# A nanobody against a small bacterial protein

A tyrosine ends the chain of UPF0235 protein C0608_04905, from a Deltaproteobacteria bacterium. It borders our binding site, where leucines and an isoleucine lie among the charged side chains of neighbouring helices.

Target sequence: MPALPPWLTSSPDGLLLSIWAKPRASRTKLAGERDGALAVALAAPPVDGEANAELVKFFSKLLGTPKKNISVAKGATGRSKTLLISGVSEEEALKILTAY

Starting nanobody: QVQLVESGGGSVQAGGSLRLSCAASGNIDSVNSVGWFRQAPGKEREGVAALFTPLEKTYYADSVKGRFTVSLDNAKNTVYLQMNSLKPEDTALYYCAAVRAGKLDYLLKPEQYEYWGQGTQVTVSA

Predicted starting complex, target first:
Amino acid sequence: MPALPPWLTSSPDGLLLSIWAKPRASRTKLAGERDGALAVALAAPPVDGEANAELVKFFSKLLGTPKKNISVAKGATGRSKTLLISGVSEEEALKILTAY
Amino acid sequence: QVQLVESGGGSVQAGGSLRLSCAASGNIDSVNSVGWFRQAPGKEREGVAALFTPLEKTYYADSVKGRFTVSLDNAKNTVYLQMNSLKPEDTALYYCAAVRAGKLDYLLKPEQYEYWGQGTQVTVSA
Repeated sequence: MPALPPWLTSSPDGLLLSIWAKPRASRTKLAGERDGALAVALAAPPVDGEANAELVKFFSKLLGTPKKNISVAKGATGRSKTLLISGVSEEEALKILTAY
Repeated sequence: QVQLVESGGGSVQAGGSLRLSCAASGNIDSVNSVGWFRQAPGKEREGVAALFTPLEKTYYADSVKGRFTVSLDNAKNTVYLQMNSLKPEDTALYYCAAVRAGKLDYLLKPEQYEYWGQGTQVTVSA
């Protein structure tokens, strides 16, 4: 089995995705890795609620799972955040998140 | 709840070009993949090109690589298929299709797609 990247972990409740967020982007996109986290440029101001909502929206579309299946488990403030994601397999998530 | 309307088909001579459009409406934020498919008389529907929209990543059948280009205009919610260097073998009814959760290994497989347009005819004469 291939080794998982440091930013993707399985748990009983779903996938845990470690994010480093870069606010004030012109559009939301995957932006590589930073310090073991998946870097994400966000089309949102550096306001916690708006940044978290944009992350949920982006990953919902990217992974093909409803917004209700995605929550911010850690990092309500600051750039380091952890998302809890269900409704997508580890294998498919890894394919998508490494395809850019 | 997603509607797709193709346009831009027509007749051209071999070597010519056409641009197909796929205008999307309805709950378009729910889909993450759009594909172009074609079906010639007596043949199975086949994948031609696809776009995985969140990564803007494109996929092409071997028979069209280098000749066809898929692109997206987000402002118009329209996906285009630019078809250059057309051959008589490209003659077919072309369909636009969309799916909520595209699997990357299957983006050119019609079985994956949930929403379909009615098709636009492309005819390439020798």

Every structure and binding outcome here comes from computer prediction, not experiment. Residues are numbered sequentially along each chain, without an antibody numbering scheme. Each mutant is made from, and compared with, the working design, meaning the best so far.

## CDR3 beside the target's G64

We begin with R100N+A101N. The binder's A101 rests against the target's G64, which R100 only grazes. Predicted binding rises, and this becomes the working design. The asparagines keep those contacts, while the binder gains hydrogen bonds elsewhere, from its D29 backbone to K61 and from its K57 to the backbone of A99. The pair may help the loops settle, though neither mutation can be credited alone.

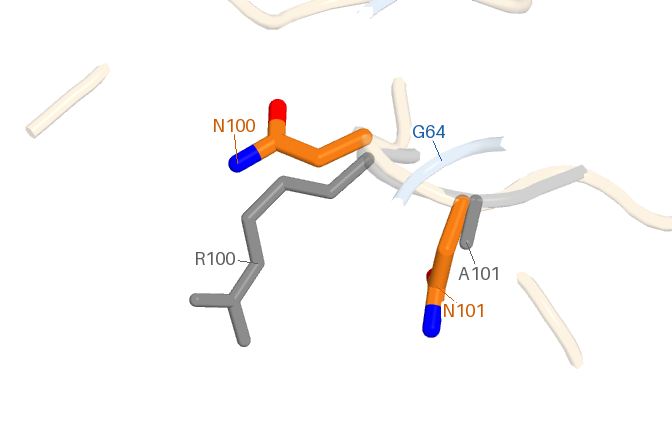
R100N+A101N beside G64, with old side chains gray, new ones orange and target residues blue. Dashes in these pictures mark polar contacts in a single prediction; the discussion ignores those that don't recur across predictions.

N101S shortens the asparagine lying against G64. The prediction is for a worse binder, so N101 stays. Serine still meets G64, but the D29 bond to K61 disappears, suggesting that the larger amide helps position the binder.

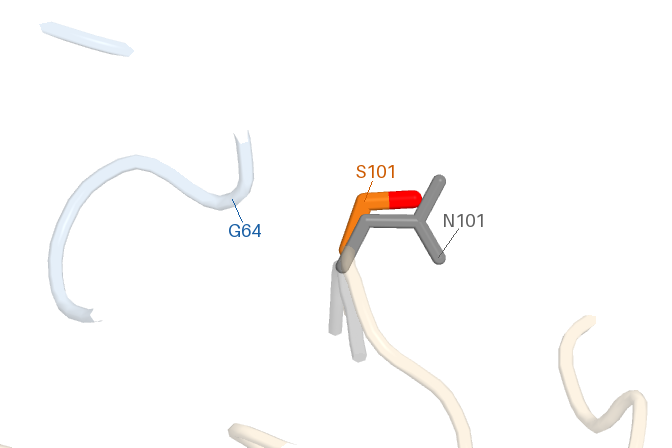
N101S beside the target's G64.

## CDR1 and CDR2 around the target's K61 and L62

N32G+F52Y alters two contacts. The binder's N32 lies against K61 and hydrogen-bonds to its backbone, while F52 covers L62 and I96. The pair leaves a far weaker predicted binder, with no reliable placement on the target. Glycine gives up the side-chain bond, and tyrosine brings a hydroxyl to a greasy surface. Either could be responsible.

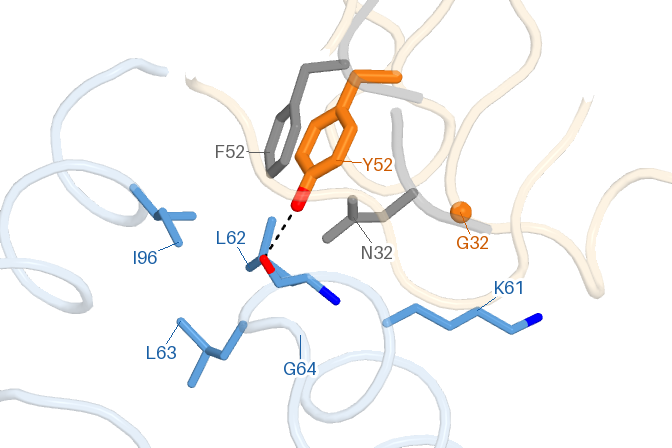
N32G+F52Y with the target's K61, L62, L63, G64 and I96.

In P54V+Q112M, the binder's P54 touches K61 and L62, whereas Q112, in CDR3, has no lasting target contact. These mutations produce a predicted gain in binding, and both are carried forward. V54 also reaches the target's F58, and the binder's L104 now meets K95. M112 stays clear of the target, so better hydrophobic packing by valine is the likelier explanation, although it is not tested alone.

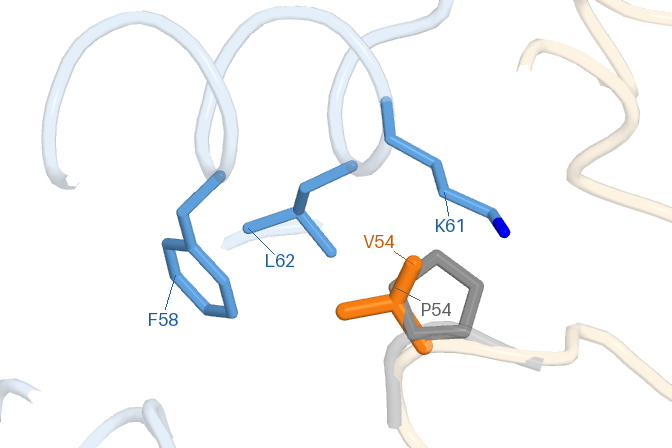
P54V with the target's F58, K61 and L62.

D29R+L55H changes the binder's D29, whose backbone bonds to K61, and L55, now nestled against L62, I96 and A99. Modelled binding drops sharply, and the mutant cannot be placed with confidence. Arginine may be repelled by K61, or polar histidine may suit the hydrophobic patch poorly.

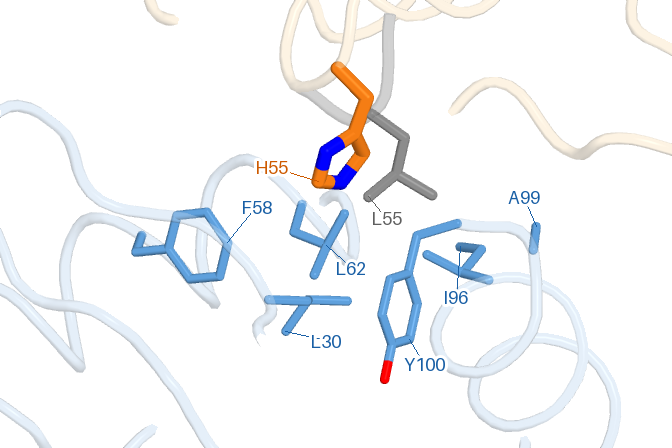
L55H laid onto the earlier design's pose, with the target's L30, F58, L62, I96, A99 and Y100.

L55V+D105N changes the same leucine along with the binder's D105, which leans on K95 and forms a salt bridge with it. This is probably a much worse binder, according to the prediction, and its pose is uncertain. Valine has less reach and asparagine has no charge, so two interactions may suffer together.

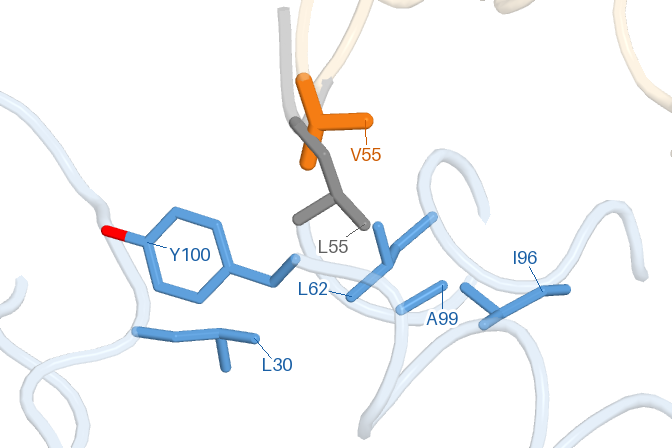
L55V with the target's L30, L62, I96, A99 and Y100.

V31R replaces a binder valine that just brushes K61. It leaves the nanobody weaker in the model. Arginine touches K61 no more firmly. N32 gains a bond to the backbone of L62, but the D29 bond goes, as does the packing of F52 against L62 and D105 against K95. A bulky positive group here seems to shift the wider interface.

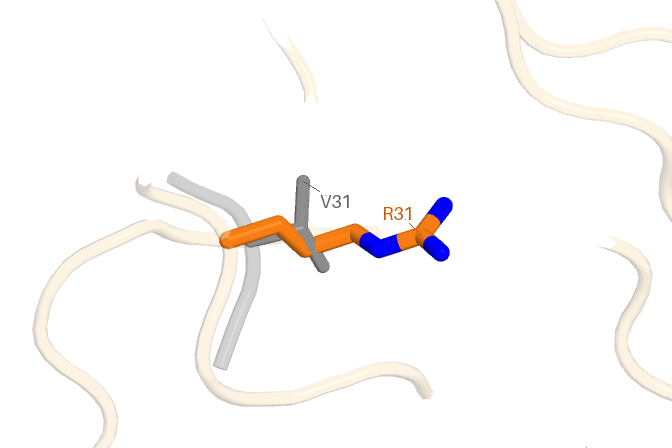
V31R, with no target residue close enough to be drawn.

## The target's E92, K95 and adjoining hydrophobic patch

D105I replaces the binder's salt-bridge partner for K95. Introduced alone, it produces a large loss in predicted binding, and no dependable pose emerges. Isoleucine cannot pair with lysine's charge. Together with the mutant containing D105N, this suggests that the acid matters.

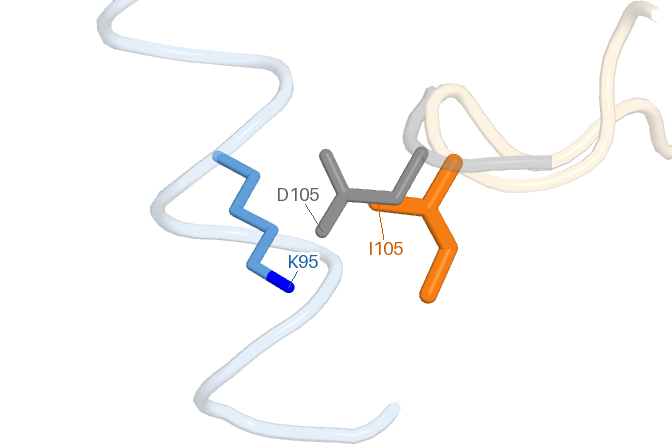
D105I beside the target's K95.

K57W+L104I changes the binder's K57, now only skimming A99, and L104, which lies against K95 and I96 while its backbone bonds to E92. Computed binding falls steeply, with no trustworthy arrangement of the complex. Tryptophan may be too bulky, or isoleucine's branch near the backbone may disturb the bond to E92.

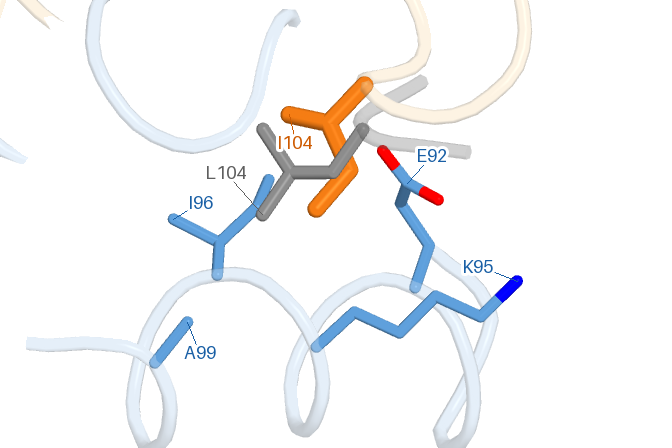
L104I with the target's E92, K95, I96 and A99.

V54R replaces the binder valine touching F58, K61 and L62. The model marks this as a much worse binder and cannot settle its position. Proline and valine are both compact and nonpolar, whereas arginine probably crowds the patch and puts positive charge near K61.

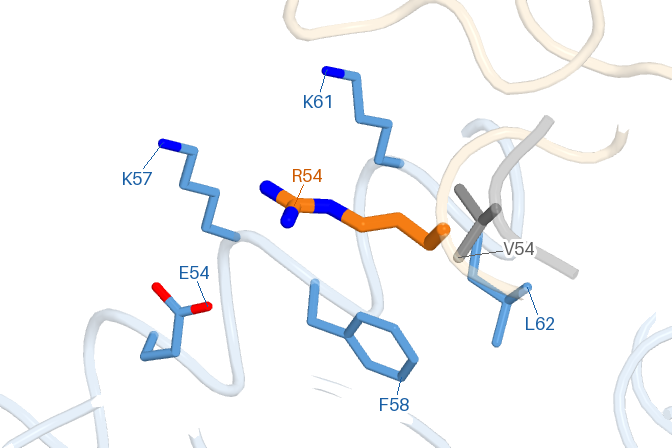
V54R with the target's E54, K57, F58, K61 and L62.

K103S shortens the binder lysine that runs alongside E92. It leaves a far weaker predicted binder, even though serine forms a hydrogen bond to E92. That bond apparently cannot replace lysine's long contact surface or its general attraction to an acidic neighbour.

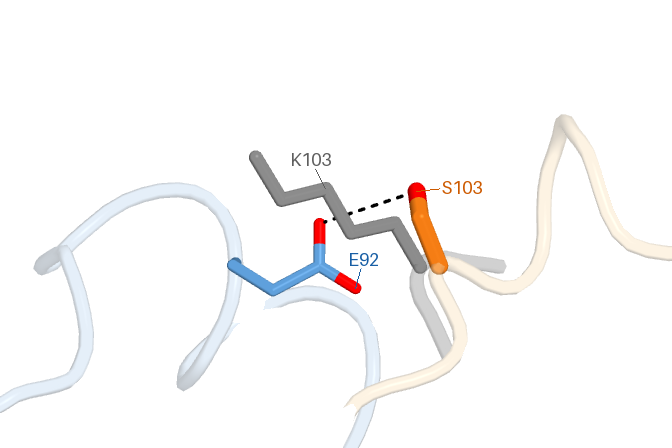
K103S beside the target's E92.

L55F+G102A enlarges the binder's L55, against L62, I96 and A99, and G102, in faint contact with E92. The pair produces a large predicted loss. Phenylalanine additionally reaches L30 and Y100, and alanine brushes I96, but L104 and D105 stop packing against K95. Extra bulk at either position may push CDR3 out of place.

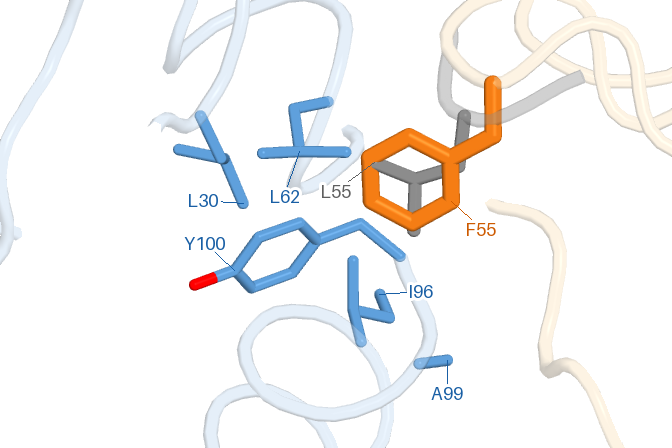
L55F with the target's L30, L62, I96, A99 and Y100.

D29S+L104N alters both binder residues that bond through their backbones, D29 to K61 and L104 to E92. Expected binding drops greatly, and the pose is unresolved. Such bonds could survive a side-chain swap, but asparagine is a poor substitute for leucine against I96 and the stem of K95. Losing D29's charge may also contribute.

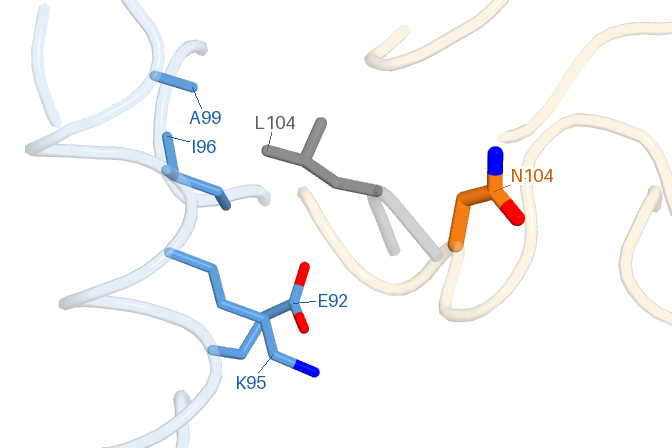
L104N laid onto the earlier design's pose, with the target's E92, K95, I96 and A99.

G102A+K103I changes the binder's glycine and lysine next to E92. The prediction points to a much worse binder. Alanine still grazes E92 and isoleucine lies against it, but D105 loses its packing with K95. As with K103S, the missing positive charge may matter, although alanine could also strain the loop.

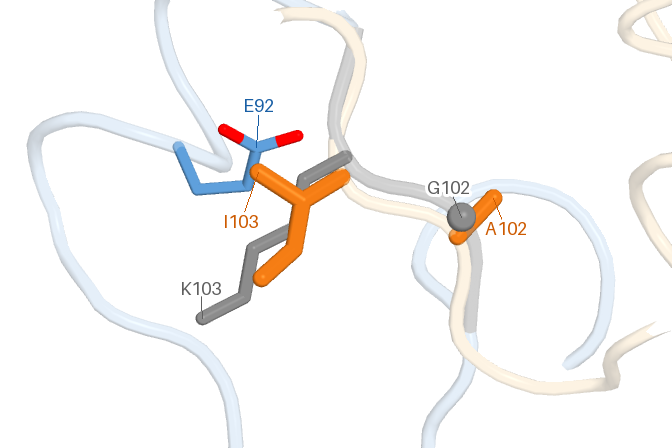
G102A+K103I beside the target's E92.

L55I moves the branch point of the binder leucine touching L62, I96 and A99. It leaves a weaker binder in the prediction. Isoleucine meets A99 and Y100 but loses L62 and I96, and D105 no longer packs against K95. Since these side chains are isomers, shape is the likely cause.

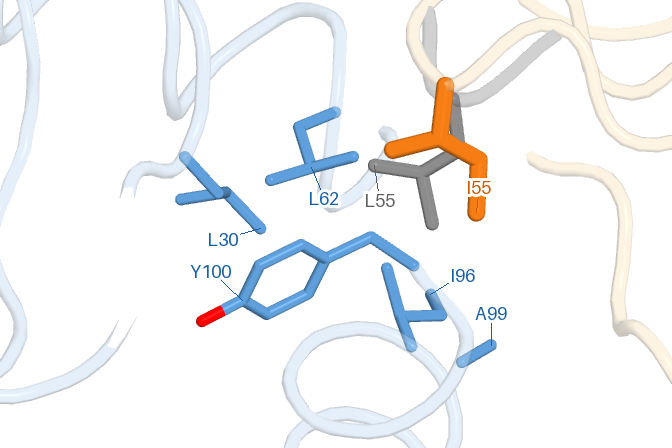
L55I with the target's L30, L62, I96, A99 and Y100.

K57L replaces the binder lysine at the fringe of A99. It produces a gain in predicted binding and is kept. Leucine touches A99 just as lightly, and L55 loses its own contact there, so the contacts do not explain the improvement.

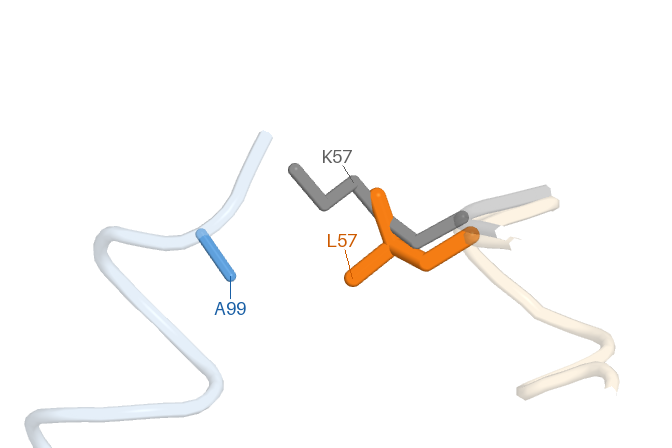
K57L beside the target's A99.

## The whole interface

The best design carries P54V+K57L+R100N+A101N+Q112M. It is predicted to bind far better than the starting nanobody, with a confidently modelled interface.

Final nanobody: QVQLVESGGGSVQAGGSLRLSCAASGNIDSVNSVGWFRQAPGKEREGVAALFTVLELTYYADSVKGRFTVSLDNAKNTVYLQMNSLKPEDTALYYCAAVNNGKLDYLLKPEMYEYWGQGTQVTVSA

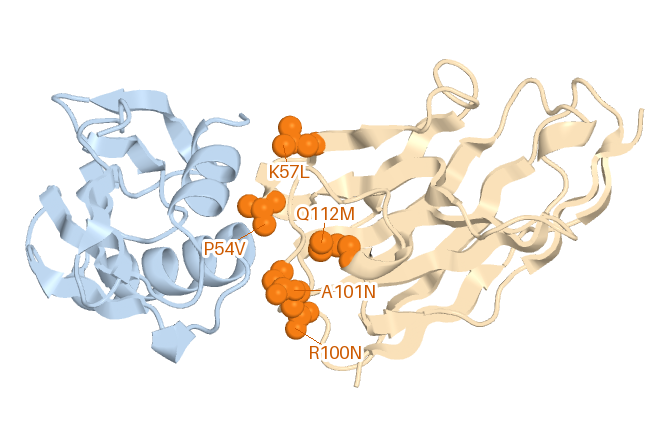
The final complex, with the target pale blue, the binder pale orange and the side chains that differ from the start as orange spheres.

The predictions favor a closely fitted hydrophobic centre. The binder's F52 and L55 cover the target's L62 and I96, compact V54 reaches F58, and L104 lies against K95 and I96. Leucine fares best among the residues tried at binder position 55, where even its isomer falls short.

Around this centre, the predictions favor an acid at binder position 105 facing K95, lysine at 103 beside E92, and asparagine over serine at 101 beside G64. N32 and the backbones of D29 and L104 supply hydrogen bonds, though their separate importance is untested. At binder position 57, leucine is preferred to lysine.

Avoid arginine at binder positions 31 and 54, and be cautious about enlarging G102, which is only changed in combination. Above all, judge the whole interface, since a new hydrogen bond or wider contact can accompany much weaker predicted binding.